Mutations of a minibinder against the C1q domain of mouse Multimerin-2

This site on the Multimerin-2 C1q domain asks a binder to cover nonpolar side chains on β-strands while accommodating the polar and charged groups among them. The starting design, a 93-residue minibinder, meets it mainly with two helices. All structures and outcomes here are computed predictions, and none has been measured.

Target sequence: ETGSPVAFYAGSSEGATALQMVKFNTTSINVGSSYFPEHGYFRAPKRGVYLFAVSITFGPGPGMGQLVFEGHHRVPVYSTEQRGGSTATTFAMVELQKGERAWFELIQGSATKGSQPGTAFGGFLMFKT

Starting binder: MKELNKSPEEFLIENFKNALKIYRKYKKKGKYDDPELKKIAKLGLSLILAFFLNQDFKNKEEVFKELYKEADSDDEKEIFKNALKILAEKKKK

The two are predicted to dock like this:
Amino acid sequence: ETGSPVAFYAGSSEGATALQMVKFNTTSINVGSSYFPEHGYFRAPKRGVYLFAVSITFGPGPGMGQLVFEGHHRVPVYSTEQRGGSTATTFAMVELQKGERAWFELIQGSATKGSQPGTAFGGFLMFKT
Amino acid sequence: MKELNKSPEEFLIENFKNALKIYRKYKKKGKYDDPELKKIAKLGLSLILAFFLNQDFKNKEEVFKELYKEADSDDEKEIFKNALKILAEKKKK
């Protein structure tokens, strides 16, 4: 049983600097209303296997962030580019329980706003478990 | 905290292995008897694999040769065989 679709995709209108959860607040897809742009996290509405992607355009200097899955492993994103404007992307396939959240934390450096060039976070339910 | 406990290469390998673990878990549970779910699961694993293939670290080919030898289904063998083909094509270009 696949259930109702769940998918989201959001960019960042303001960017971010290190030591915070990045708020991806410019939502373009929010099927199933499970992404919360005012807070910057996705909350799984049902137990399942999900695919997530994040793309970060870093500012000058070293950059680091991570996808965080509540109660699970973390998936890092790195940039060593000195000039800035370099974009790094990662994907994760994760099983989430109902109510578990996913978000992106910026650990070092800065992330530019998502409209141009892209800083974005998205994901979808692959299948219920 | 400025650095993680693992190298970038270790995180990449762990990320792929976690995806493979999930894929195998639900294969064992019979979830892929539904051909649409099998298609989605294969595509998800293949996307994580494609991302892994585009990262710059040594011994990628050796990792996939071992994964191919240890694959527990034709679906996994196909996925890893395609990965090795992609790596071979990149060497020619």
């Amino acid at each position: 049983e696949t259930g109702s679709p769940v998918a989201f995709y959001a960019g960042s209108s303001e960017g971010a600097t290190a030591l915070q959860m990045v708020k991806f607040n410019t939502t373009s897809i929010n099927v199933g209303s499970s992404y919360f742009p005012e807070h910057g996290y996705f909350r799984a509405p049902k137990r399942g296997v999900y695919l997530f992607a994040v793309s970060i355009t870093f500012g000058p200097g070293p950059g680091m962030g991570q996808l965080v899955f509540e109660g699970h492993h973390r998936v890092p994103v790195y940039s060593t580019e000195q000039r800035g404007g370099s974009t790094a992307t990662t994907f994760a396939m994760v099983e989430l329980q109902k109510g578990e959240r996913a978000w992106f934390e910026l650990i070092q450096g800065s992330a530019t706003k998502g409209s141009q060039p892209g800083t974005a976070f998205g994901g979808f339910l692959m299948f219920k478990t | 905290m400025k650095e993680l406990n693992k190298s970038p290469e270790e995180f990449l390998i762990e990320n792929f292995k976690n995806a493979l673990k999930i894929y195998r878990k639900y294969k064992k549970k019979g979830k892929y008897d539904d051909p649409e779910l099998k298609k989605i699961a294969k595509l998800g694993l293949s996307l994580i694999l494609a991302f892994f293939l585009n990262q710059d670290f040594k011994n990628k080919e050796e990792v996939f040769k071992e994964l191919y030898k240890e694959a527990d289904s034709d679906d996994e063998k196909e996925i890893f065989k395609n990965a090795l083909k992609i790596l071979a094509e990149k060497k020619k270009k």

Target residues are always marked as such; all others belong to the binder. Initially, helix 1 runs from target Y78, past target M93, to target F127, while helix 2 lies against target F91 and M126. Each mutant is made from the working design, the best so far, and its mutations are carried forward only where stated.

1. N18L + Y23N leaves the modelled interface about as good as before. In helix 1, L18 gives up the hydrogen bond and packing that asparagine makes with target H73, while position 23 only grazes target M93 in either form. The hydrogen bond appears dispensable, although new contacts from M1 and L12 may compensate.

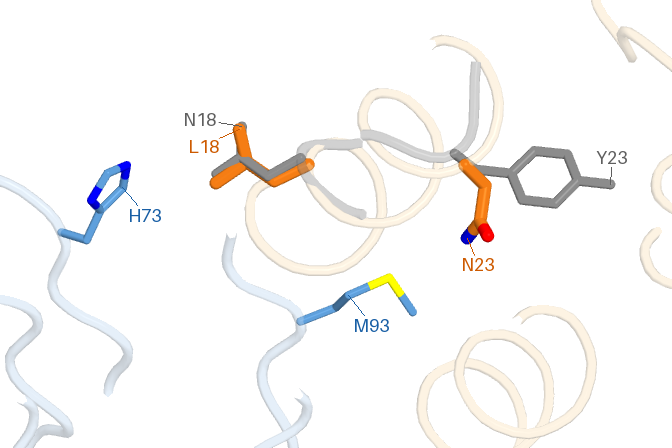
N18L + Y23N near target H73 and M93, with old side chains in gray, new ones in orange and target residues in blue. The close-ups each come from a single predicted structure, whose polar contacts are dashed; the description keeps to bonds found in a majority of the models.

2. K25H is neither favored nor disfavored by the calculation. The helix 1 lysine forms a salt bridge with target E95, whereas the shorter, mostly neutral histidine finds no lasting partner. This ion pair seems to contribute little.

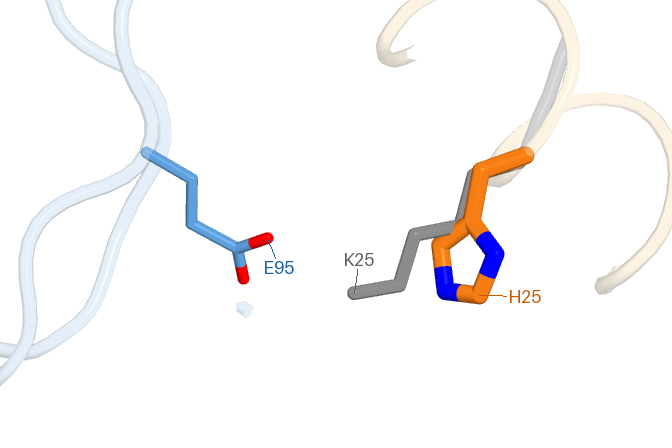
K25H beside target E95.

3. With L37M + A41F, the modelled interface deteriorates. In helix 2, M37 still rests on target F127, and F41 presses against target M93, M126 and F127, where alanine made little contact. Helix 1, however, loses contacts with target H73, V75 and Y78. The bulky ring may unseat the binder, but its effect is not separated from that of L37M.

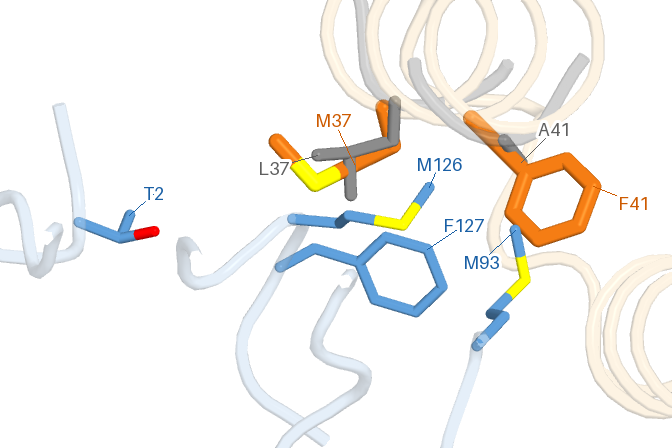
L37M + A41F with target M93, M126 and F127.

4. Y26F makes little difference to the calculation. Removing this helix 1 hydroxyl ends the hydrogen bond and packing with target E95, but the ring stays against target V49, F127 and T129. Nonpolar coverage probably matters more here than the hydrogen bond.

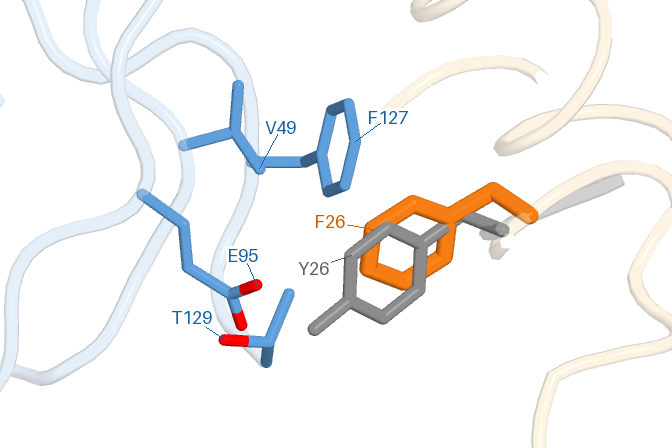
Y26F among target V49, E95, F127 and T129.

5. The calculation disfavors Y26L + I40K. Of the tyrosine's partners, leucine retains only target F127. In helix 2, K40 keeps the isoleucine's contact with target M126 and adds a hydrogen bond to its backbone. Reduced coverage by the short, branched leucine is a plausible cost, though either mutation could contribute.

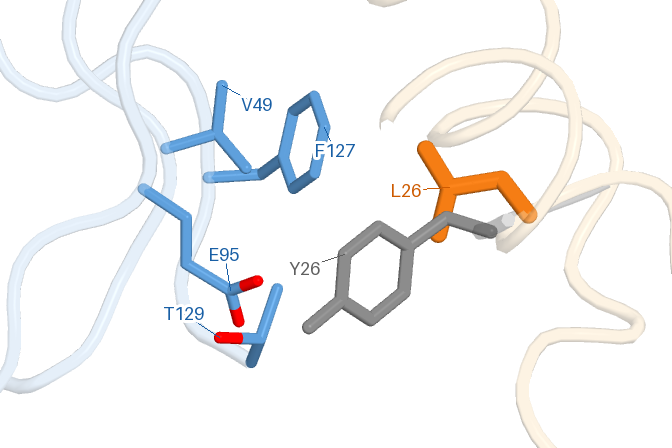
Y26L with target V49, E95, F127 and T129.

6. I40K + I48L + F52L comes out level with the working design in the calculation. All lie in helix 2. K40 now only brushes target M126, L48 keeps target F91 and A92 but loses target L51, and position 52 stays off the interface. Lysine at 40 is thus tolerated in this combination, and leucine seems an adequate substitute at 48.

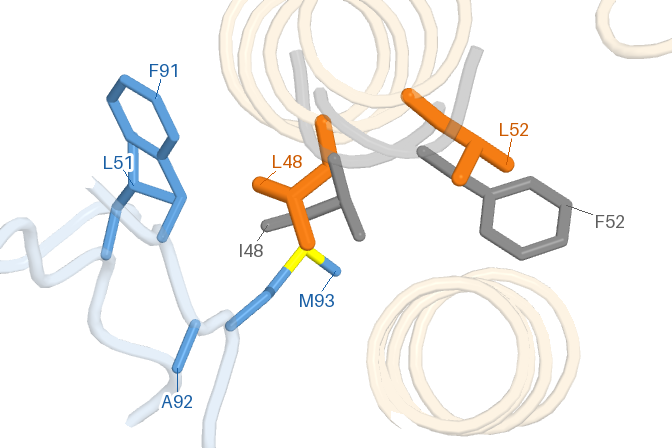
I48L + F52L with target L51, F91, A92 and M93.

7. Y26M + L47I + F51Q has no appreciable computed effect. M26 reaches only target F127, and I47 remains on target F91. Q51 loses the phenylalanine's contact with target T89 but hydrogen-bonds to target T90. A ring at 26 is evidently not essential. Methionine may adapt better than leucine, although their contacts do not distinguish them.

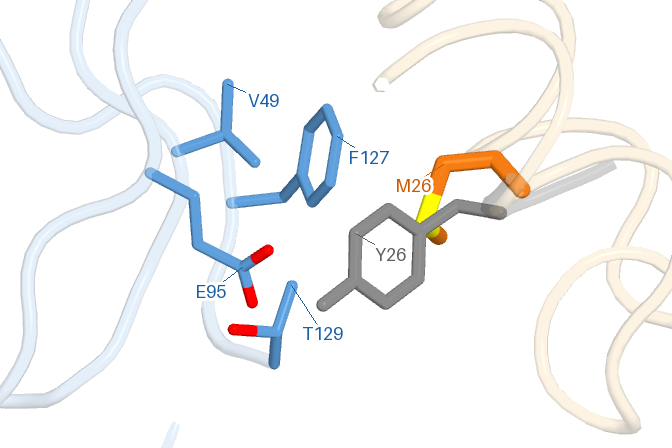
Y26M near target V49, E95, F127 and T129.

8. Under N5E + I22A + Y26L, the modelled interface deteriorates sharply. Loop position 5 has no steady partner before or after. In helix 1, A22 keeps target V49 but no longer reaches target M93 and V94, and L26 again meets only target F127. Shrinking both side chains probably leaves this nonpolar patch poorly covered.

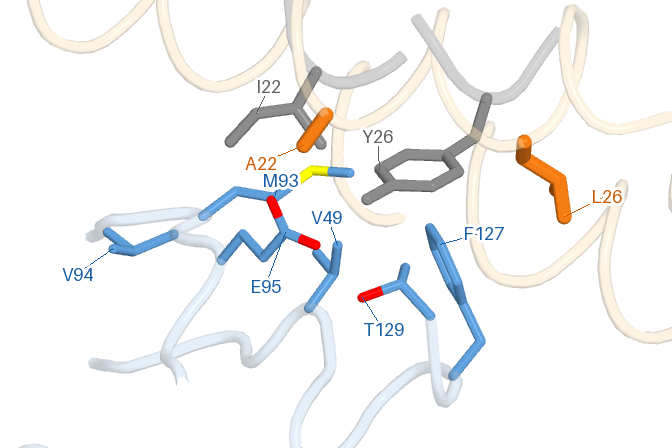
I22A + Y26L with target V49, M93, V94 and F127.

9. F11Y is favored by the calculation and enters the working design. Both rings lie against target P76 from helix 1, and the hydroxyl shows no hydrogen bond to the target. Elsewhere, I40 gains target F124 and F51 loses target T90. These contacts do not clearly explain the gain.

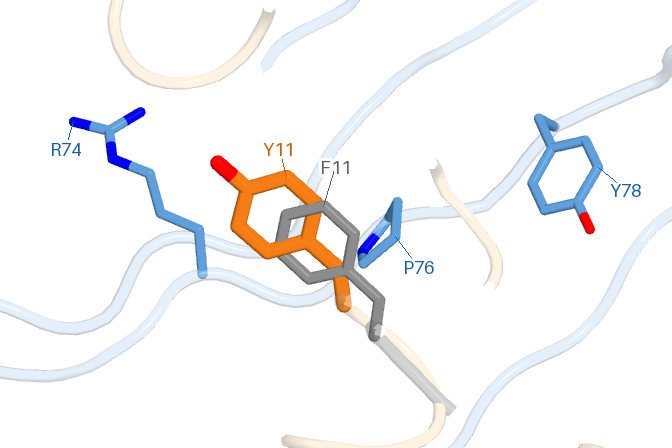
F11Y beside target R74, P76 and Y78.

10. A19M + G44W + Q55W is strongly disfavored by the calculation. In helix 1, M19 extends the alanine's contact with target M93 to target F91 and A92. In helix 2, W44 meets target V49, M93, M126 and F127 where glycine hardly touched the surface; loop residue W55 has no steady partner. The binder shifts and N18 leaves target H73, suggesting too much bulk for the space.

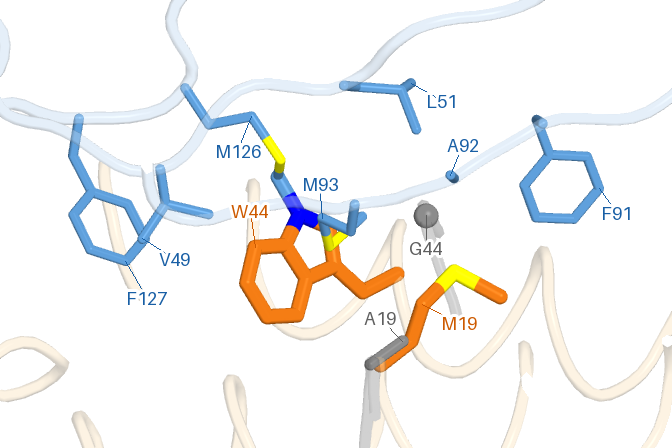
A19M + G44W with target V49, F91, A92, M93, M126 and F127.

11. K39E alone is neutral in the calculation. This helix 2 position makes no lasting target contact with either charge, which may be why the reversal is tolerated.

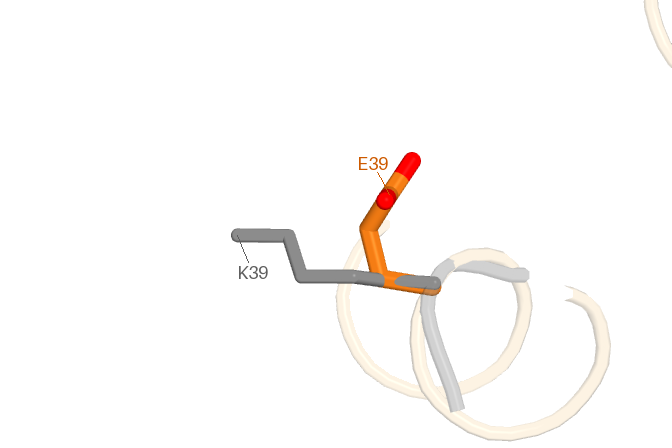
K39E, with no target residue close enough to draw.

12. With E3K + L45I + F51A, the modelled interface improves, and all three mutations are carried forward. Loop position 3 remains unengaged. In helix 2, I45 settles onto target M93, which leucine only skimmed, and A51 keeps target F91 while releasing target T89. L4 and P8 gain target P76, and N15 gains target H73. A closer overall fit is plausible, but no single mutation can be credited.

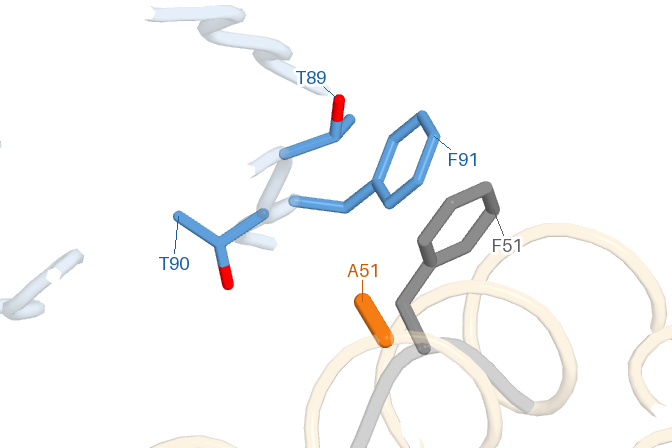
F51A near target T89, T90 and F91.

13. D33K leaves the computed outcome essentially unchanged. Neither side chain at this loop position engages the target. Farther away, Q55 gains a hydrogen bond to target Y78 while K2 and L4 lose contacts, with no evident net effect.

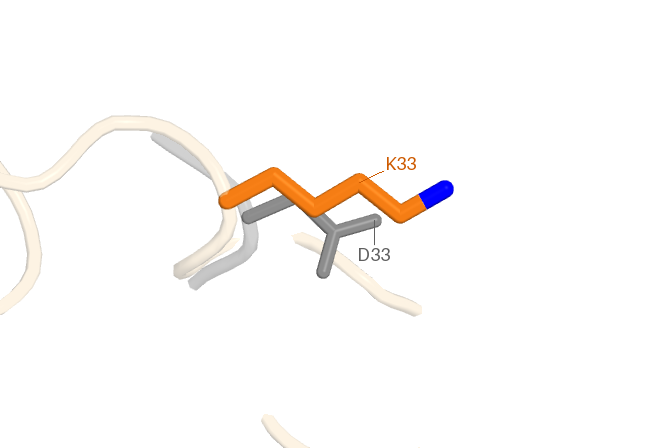
D33K, with no target residue within drawing range.

14. The calculation disfavors N15I + I40K. In helix 1, I15 preserves packing with target H73, V75 and A92, but cannot make the asparagine's hydrogen bonds to target H73 and the backbone of target F91. K40 trades packing with target F124 and M126 for a hydrogen bond to the latter's backbone. Because I40K is tolerated in mutant 6, the missing amide is the likelier cause, though it is not isolated.

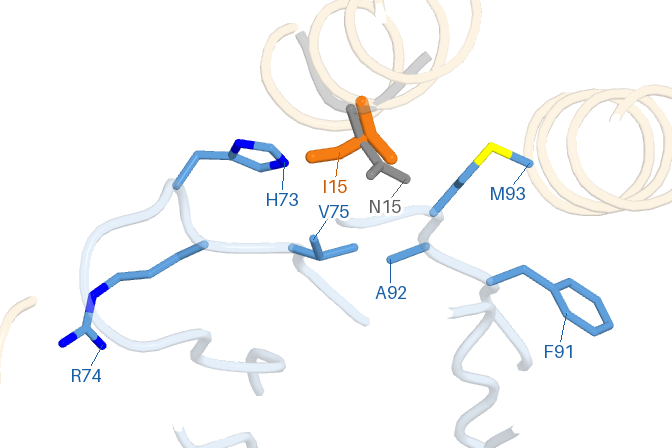
N15I among target H73, V75, F91 and A92.

15. P8V + A51Y + Q55F makes the modelled interface deteriorate greatly. Early in helix 1, V8 keeps target P76 and Y78 but loses target M64. Y51 touches target T89 and T90 instead of target F91, and F55, like glutamine, lies against target Y78. Restoring a ring at 51 or removing the rigid proline may disturb the fit; the contacts do not settle which.

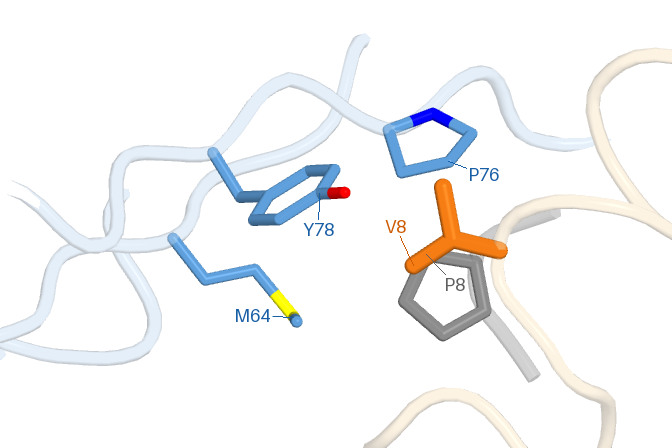
P8V with target M64, P76 and Y78.

16. Y26K + L47I + F57V is heavily disfavored by the calculation. K26 forms a salt bridge with target E95, but loses target V49 and brings its positive charge close to target R47. I47 adds target L51, and loop residue V57 loses a glancing contact with target Y78. As L47I is tolerated in mutant 7, repulsion at 26 is a reasonable suspect, although F57V may also matter.

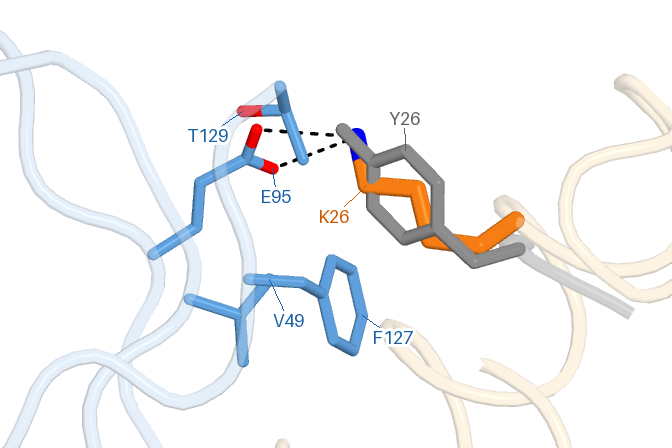
Y26K near target V49, E95, F127 and T129.

17. With N15I + L47V + I48A, the modelled interface deteriorates severely. I15 again lacks the amide's hydrogen bonds, while V47 keeps target F91 and adds target L51. A48 loses the isoleucine's hold on target F91, A92 and M93. Weakening the contact of both helices with the same strand probably explains the large loss.

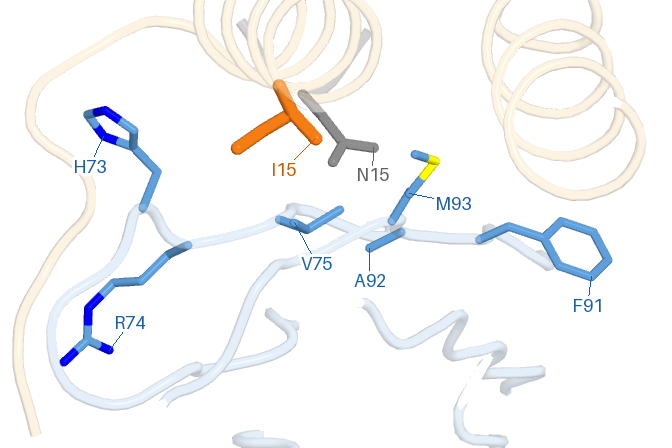
N15I with target H73, V75, F91, A92 and M93.

18. For N18L + I48L + D56Q, the calculation shows no clear preference. L18 touches target H73 without a hydrogen bond, and L48 keeps target F91 and A92 but not target M93. Loop residue Q56 preserves the aspartate's hydrogen bonds with target Y78 and T80 and also bonds to target Q82. Both leucines are again tolerated, as in mutants 1 and 6.

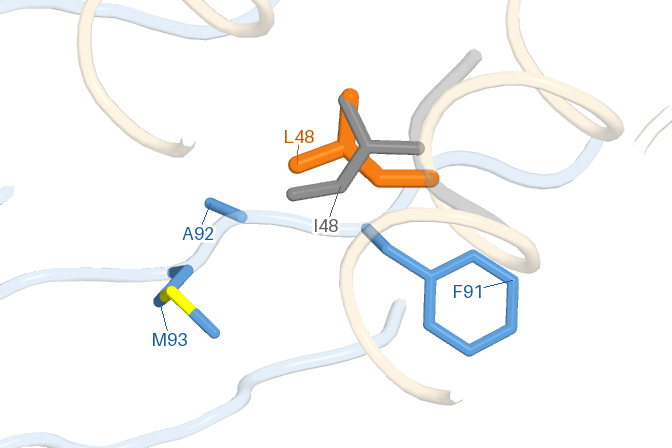
I48L beside target F91, A92 and M93.

19. K39E + A41V improves the modelled interface and joins the working design. E39 remains out of contact. V41 fits against target M93, M126 and F127, which alanine scarcely reached, although I40 loses target M126. Since K39E is neutral in the earlier background of mutant 11, valine is the probable source of the gain. It meets the same partners as phenylalanine in mutant 3, presumably without crowding them.

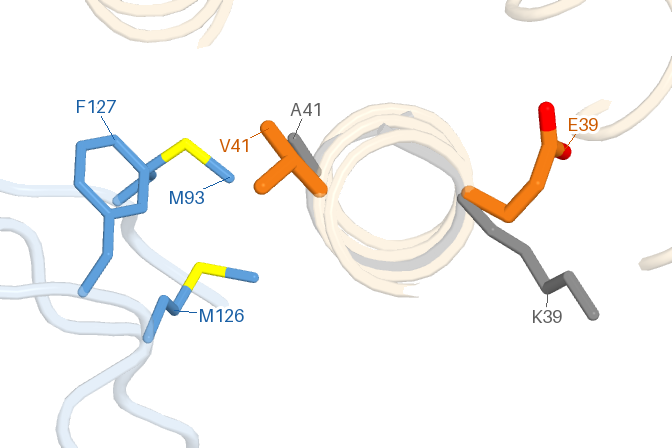
K39E + A41V with target M93, M126 and F127.

The best design overall is mutant 19, which carries E3K + F11Y + K39E + A41V + L45I + F51A. The calculation strongly favors it over the start and predicts its interface with confidence.

Final binder: MKKLNKSPEEYLIENFKNALKIYRKYKKKGKYDDPELKEIVKLGISLILAAFLNQDFKNKEEVFKELYKEADSDDEKEIFKNALKILAEKKKK

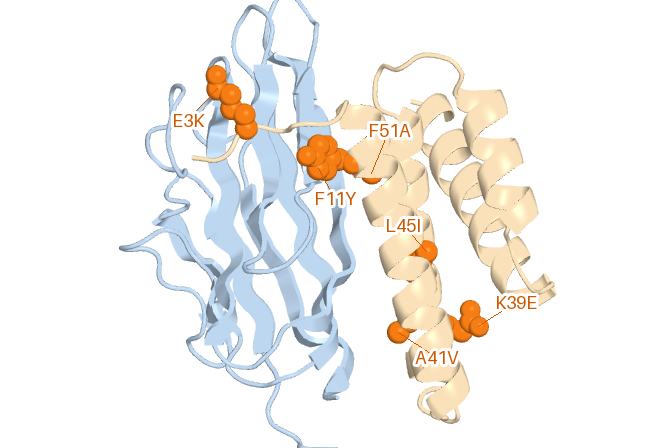
The final complex, with the target in pale blue, the binder in pale orange and side chains that differ from the start as orange spheres.

The predictions favor medium-sized aliphatic side chains over the nonpolar surface formed by target V49, F91, M93, M126 and F127. I22, V41, I45 and I48 carry this packing, with leucine acceptable at 48. Position 26 suits tyrosine, phenylalanine or, in the combination tried, methionine. Asparagine at 15 supplies the hydrogen bonds that seem most worth keeping, whereas the polar contacts of N18 and K25 appear replaceable. Near target P76, tyrosine is preferred to phenylalanine at 11, and the favored designs retain P8. Alanine suffices at 51, and charge at 33 and 39 matters little.

The predictions argue against alanine at 22 or 48, isoleucine at 15, leucine or lysine at 26, and much added bulk at 19, 41, 44 or 51. These cautions all come from combined mutations, so each is an inference. Together they point to a binder that covers the nonpolar strands closely without overfilling the space above them.